# Designing a nanobody against ribosomal protein uS15

The target is small ribosomal subunit protein uS15 from Mycoplasmoides gallisepticum.

Target sequence: MALSKDKKTEIIKKFQKNDADVGSVFVQVAVLTEEIKLLTEHLLKNKKDFISKRGLYTKVSKRKNLLNYLKQNDLNAYRNLISELELRHS

Starting nanobody, numbered sequentially along the chain: QVQLQESGGGLVQAGGSLRLSCAASGSISSFFLVGWYRQAPGKQRELVAVIVDLIPVAADSVKGRFTISRDNAKNTVYLQMDSLRPEDTAVYYCNADKGPNYDTEYWGQGTQVTVSS

In silico complex, binder last:
């Protein structure tokens, strides 16, 4: 299940700080991060839910693409986003 | 075929800490899901913690006590276990999954963790 509307609104308010293009990427990555977390929790309780597994993989791929876009176009914004989301980077 | 090898298990007193390592024989950076499961005697194997890309997800029973991380350069996944309790006693298994296709899971052979009171 995707994030509730209230949760999405909370995330949008928190990450809506930059110009429209960069801010939109921040919001999209933040929303995807929470959606990935919730779907992962669902999948791990229901490991034979192949539809959820495919959906999870798609969200991970989309977030990777957005992060790569940001890294290539604004490295400082990328680093700030990684820090704000507390993502581990290796 | 990827092989997974756990290490770092052992005997520890309640309240103590252990760090488990899972070394992969091939590249683990291509896996979208890697993590740890455990199985106590007479019980079913249960989730402990996983990483999906960069996002750690932990079972409620270990939240705040266990921390999962991965080092793609070393092809290794770690489980830092703090504030250990006797009920954490189990064989801990490393698990990895390459993608959305069928039968893409890999398992290690397990490492024993025993927490004495």
């Amino acid at each position: 299940m995707a994030l509730s509307k209230d949760k999405k609104t909370e995330i949008i308010k928190k990450f809506q700080k930059n110009d429209a293009d960069v801010g939109s990427v921040f919001v999209q990555v933040a929303v995807l991060t929470e959606e990935i977390k919730l779907l992962t929790e669902h999948l791990l309780k229901n490991k034979k839910d192949f539809i959820s597994k495919r959906g999870l993989y798609t969200k991970v791929s989309k977030r990777k693409n957005l992060l790569n876009y940001l890294k290539q176009n604004d490295l400082n914004a990328y680093r700030n986003l990684i820090s704000e989301l507390e993502l581990r980077h290796s | 075929q990827v092989q997974l090898q756990e290490s770092g298990g052992g005997l520890v007193q309640a309240g103590g800490s252990l760090r488990l390592s899972c070394a992969a024989s091939g590249s683990i950076s291509s896996f979208f899901l890697v993590g740890w499961y455990r199985q106590a005697p007479g019980k079913q194997r249960e989730l402990v913690a996983v990483i999906v890309d960069l996002i750690p997800v932990a079972a409620d029973s270990v939240k705040g006590r266990f921390t999962i991380s991965r080092d793609n350069a070393k092809n290794t996944v770690y489980l830092q276990m703090d504030s250990l309790r006797p009920e954490d006693t189990a064989v801990y298994y490393c698990n990895a999954d390459k993608g959305p296709n069928y039968d893409t899971e890999y398992w290690g052979q397990g490492t024993q963790v025993t927490v004495s009171s």

All structures and binding changes here come from a model's assessment of each interface, so they are computed rather than measured.

## Design 1

How does the starting nanobody respond to V50->N in CDR2 with D97->M, G99->A and E105->S in CDR3?

It is predicted to bind far more weakly, and the model cannot place it reliably. The mutations remove acids paired with the target's K53 and K47 and put a polar group beside its L44, any of which could be costly. The starting nanobody remains the current lead.

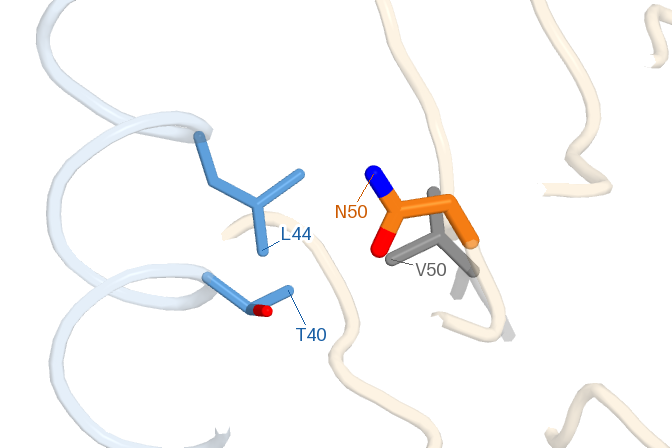
V50->N near target T40 and L44, with the old side chain gray, the new one orange and target residues blue. Dashes in these pictures mark polar contacts in a single prediction; a bond that most other predictions lack is treated as absent in the text.

## Design 2

What about L33->F in CDR1, L54->F in CDR2, and N95->E and E105->D in CDR3?

Predicted binding is about the same, so none is kept. F33 gains contact with the target's K53 and Y57, perhaps offsetting losses: binder F32 leaves K53 and L56, position 54 leaves L87 and R88, and the shorter D105 misses K47.

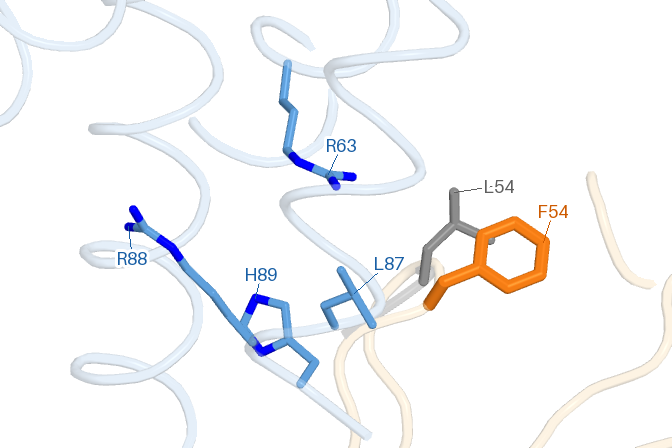
L54->F near target R63, L87, R88 and H89.

## Design 3

Are V52->L and L54->F in CDR2, with G99->T and P100->A in CDR3, favored?

The calculation disfavors them and finds no dependable binding position. In the current lead, V52 nestles against the target's I36, T40 and L56, where leucine may be too large, but the other mutations could also be responsible.

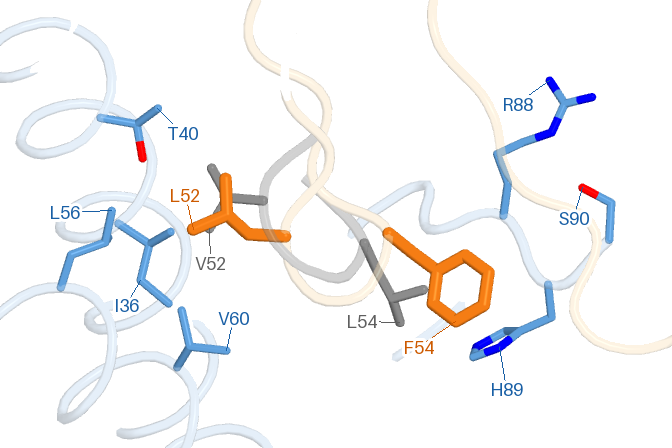
V52->L and L54->F near target I36, T40, L56, V60 and R88 to S90.

## Design 4

What happens with just L54->F and P100->F?

The prediction hardly moves, and the current lead stays. F100 lies against the target's R54 and Y57, as proline does. F54 gives up L87 and R88 and only grazes H89, suggesting that those loop contacts matter little.

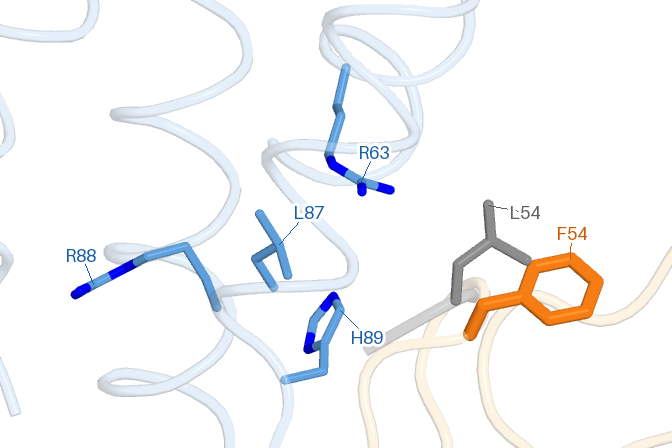
L54->F near target R63, L87, R88 and H89.

## Design 5

And if L54->F is paired with P100->T?

This design comes out level with the current lead, which stays. F54 only brushes the target's L87, and T100 loses proline's hold on R54 and Y57. The contacts do not explain why these losses cost so little.

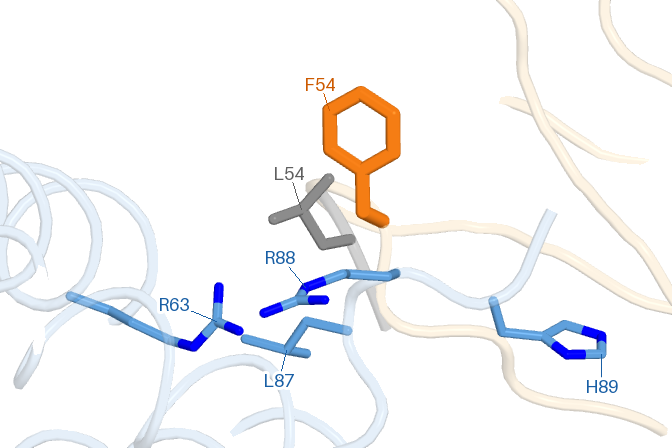
L54->F beside target R63, L87, R88 and H89.

## Design 6

How do L54->D in CDR2 and N101->D in CDR3 fare?

The design is predicted to bind more tightly and becomes the current lead. D54 trades packing against the target's L87 and R88 for a salt bridge with R63. Position 101, previously just skimming K53, now pairs with the target's R54. Matching acids to arginines probably helps, though their separate contributions are unknown.

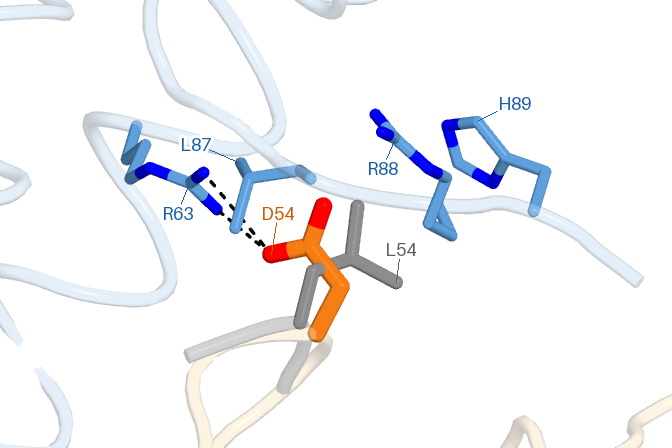
L54->D near target R63, L87, R88 and H89.

## Design 7

What follows from G99->M and D101->F in CDR3?

The calculation shows no real preference, so neither is kept. M99 settles against the target's K53 while binder F32 loses it, and F101 cannot form the salt bridge to R54. Either that bridge is dispensable or methionine compensates.

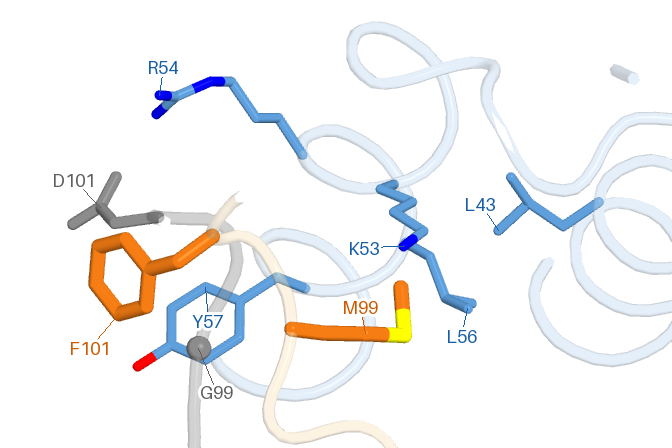
G99->M and D101->F near target L43, K53, R54, L56 and Y57.

## Design 8

Do I55->A and V57->A in CDR2, with D97->E and Y102->G in CDR3, help or hurt?

Together they are expected to help, and this design becomes the current lead. A55 keeps the target's I36 and K37 but releases T33 and R63, while binder V52 loses I36. A57 still meets T40, E41 and L44, E97 preserves the K53 salt bridge, and position 102 stays off the interface. Smaller side chains may seat CDR2 more comfortably against the helix, but the contacts alone do not explain the gain.

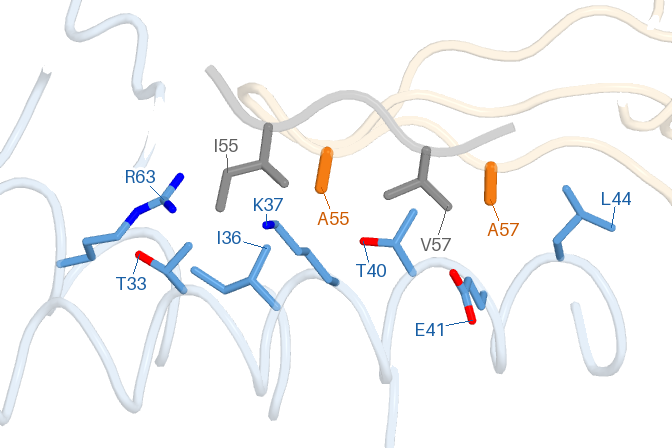
I55->A and V57->A near target T33, I36, K37, T40, E41, L44 and R63.

## Design 9

Where do A57->L in CDR2 and P100->E in CDR3 leave the nanobody?

It comes out far behind in the prediction, with no trustworthy placement. Leucine may crowd the target's T40, E41 and L44, where alanine fits, and glutamate may not replace proline's packing against K53, R54 and Y57.

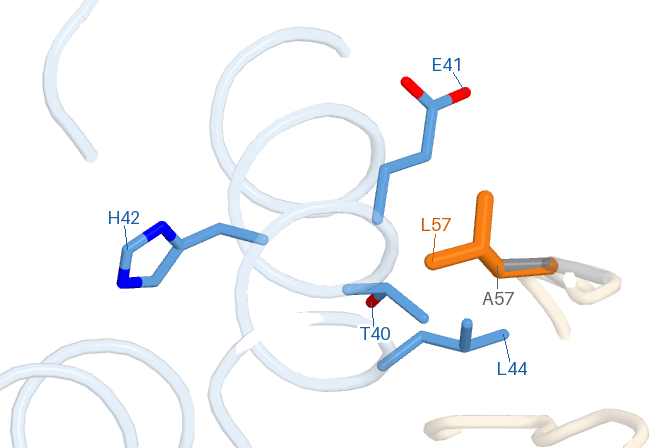
A57->L, laid onto the earlier design's pose, near target T40, E41, H42 and L44.

## Design 10

What do V34->L in CDR1, P56->S and A58->Y in CDR2, and G99->S in CDR3 do?

Predicted binding is essentially unchanged, and none is kept. These positions touch the target lightly or not at all, which may explain the tolerance. Binder N95 and E105 gain a hydrogen bond and a salt bridge, respectively, to the target's K47, without evident benefit.

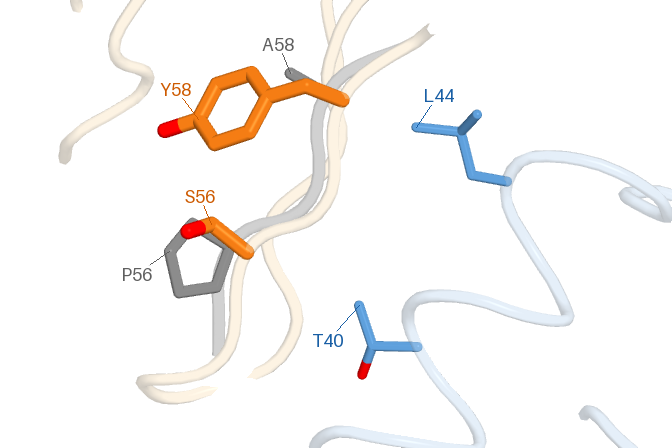
P56->S and A58->Y near target T40 and L44.

## Design 11

How does F32->H in CDR1 with A59->V in CDR2 compare?

It is a poorer predicted binder. F32 spans the target's K53, L56 and Y57, whereas the smaller, more polar histidine keeps only Y57. Binder P100 also loses K53, R54 and Y57. These losses apparently outweigh V59's closer contact with the target's L44.

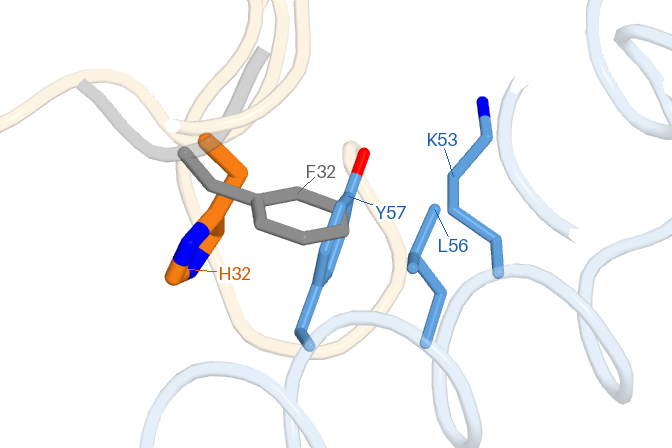
F32->H near target K53, L56 and Y57.

## Design 12

What is the effect of A55->V and A57->K in CDR2 with K98->S and D101->S in CDR3?

The set is expected to hurt. V55 and S98 preserve their predecessors' contacts, but K57 leaves the target's L44 for its like-charged K37, and S101 drops the R54 salt bridge. Binder D60 also ends up near the target's E41, a possible repulsion.

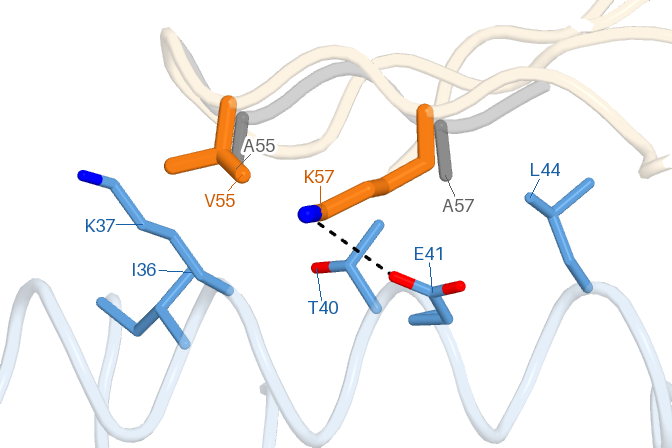
A57->K and A55->V near target I36, K37, T40, E41 and L44.

## Design 13

How does the calculation treat D54->N and A57->S in CDR2 with E97->D and D101->S in CDR3?

It disfavors them. D97 still pairs with the target's K53, but neutral N54 and S101 lose the salt bridges to R63 and R54, and polar S57 only skims T40 and L44. The nanobody shifts, and new contacts with the target's K53 and L43 apparently fail to compensate.

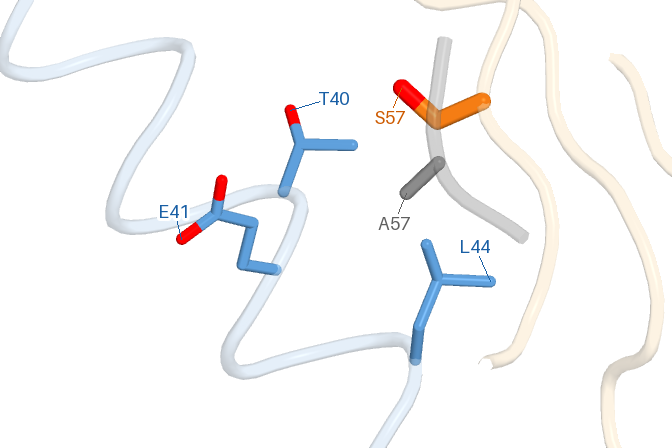
A57->S near target T40, E41 and L44.

## Design 14

What comes of V50->T and A58->Y in CDR2?

The design ties with the current lead in the prediction and is not kept. Threonine, shaped much like valine, still rests on the target's L44, while Y58 remains at that residue's fringe.

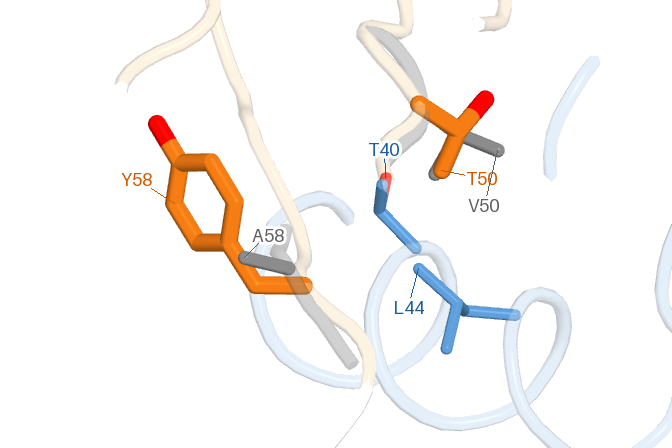
V50->T and A58->Y near target T40 and L44.

## Design 15

What about F32->Y in CDR1, D53->W and P56->Q in CDR2, and P100->I in CDR3?

This is a much poorer predicted binder, and its placement is uncertain. Tryptophan puts bulk where D53 touches the target's V60 and pairs with R63, a plausible cause. However, both binder residues that flank the target's Y57, F32 and P100, change too.

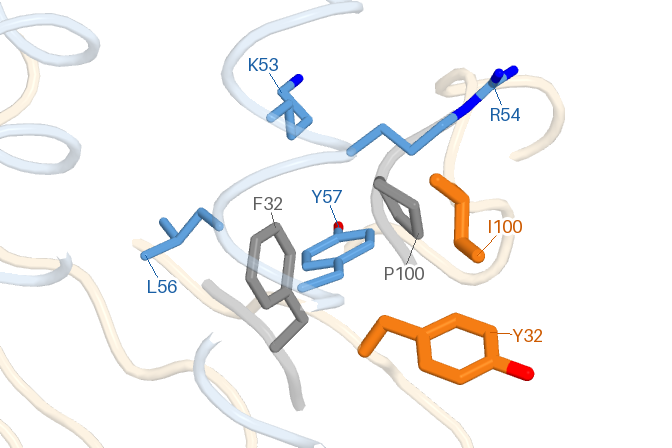
P100->I and F32->Y near target K53, R54, L56 and Y57.

## Design 16

How does F32->Y fare alongside P56->S, K98->Y and P100->M?

The design is predicted to bind more weakly. Like histidine, Y32 retains only the target's Y57, suggesting that a polar ring suits this spot poorly. M100 merely brushes R54, Y57 and T58, and binder A55 loses K37. Positions 56 and 98 have little contact before or after.

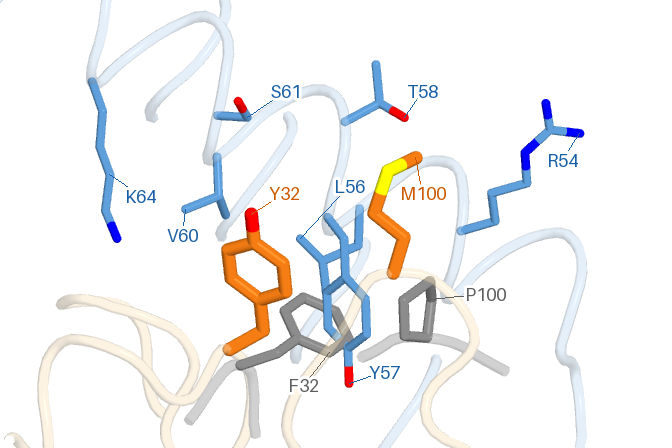
P100->M and F32->Y near target R54, L56, Y57, T58, V60, S61 and K64.

## Design 17

What happens with D54->G in CDR2 and P100->V in CDR3?

The pair comes out behind in the prediction. V100 keeps proline's contacts with the target's K53, R54 and Y57, so the likelier cause is G54, which forfeits the R63 salt bridge. Binder D53 gains a backbone hydrogen bond to R63, while A55 loses K37.

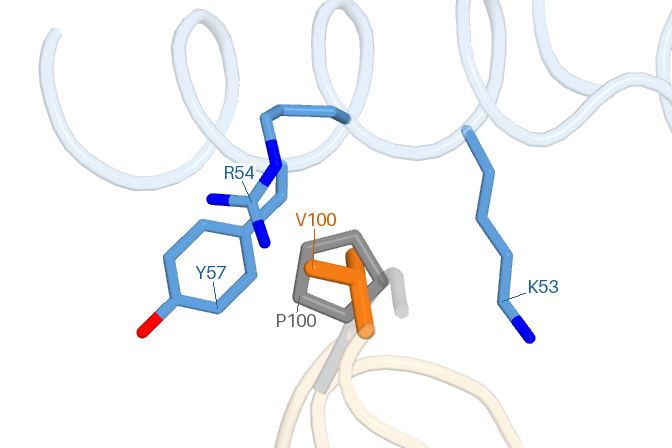
P100->V near target K53, R54 and Y57.

## What the target wants

Design 8 is the best overall, carrying L54->D, I55->A, V57->A, D97->E, N101->D and Y102->G. It is predicted to bind far more tightly than the starting nanobody, with moderate confidence in its interface.

Its sequence: QVQLQESGGGLVQAGGSLRLSCAASGSISSFFLVGWYRQAPGKQRELVAVIVDDAPAAADSVKGRFTISRDNAKNTVYLQMDSLRPEDTAVYYCNAEKGPDGDTEYWGQGTQVTVSS

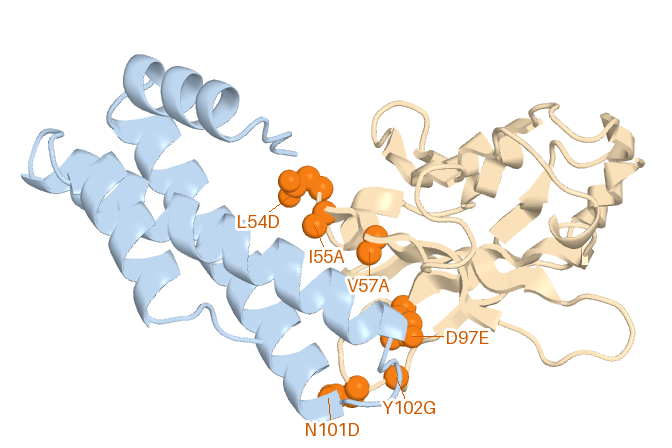
The whole final complex, with the target pale blue, the binder pale orange and side chains that differ from the start as orange spheres.

The predictions favor acids facing the target's basic residues: binder D53 and D54 at R63, E97 at K53, and, less certainly, D101 at R54. They favor small nonpolar side chains at binder positions 55 and 57, against the helix from I36 to L44. Binder L47, V50 and V52 supply further hydrophobic contact, with threonine tolerated at 50. Around the target's Y57, the favored arrangement is binder F32 with P100, although position 100 accepts some substitutions.

The calculations suggest avoiding a polar ring at binder position 32, loss of the acid at 53 or 54, and leucine, lysine or serine at 57. Because every design combines mutations, these individual preferences remain inferences.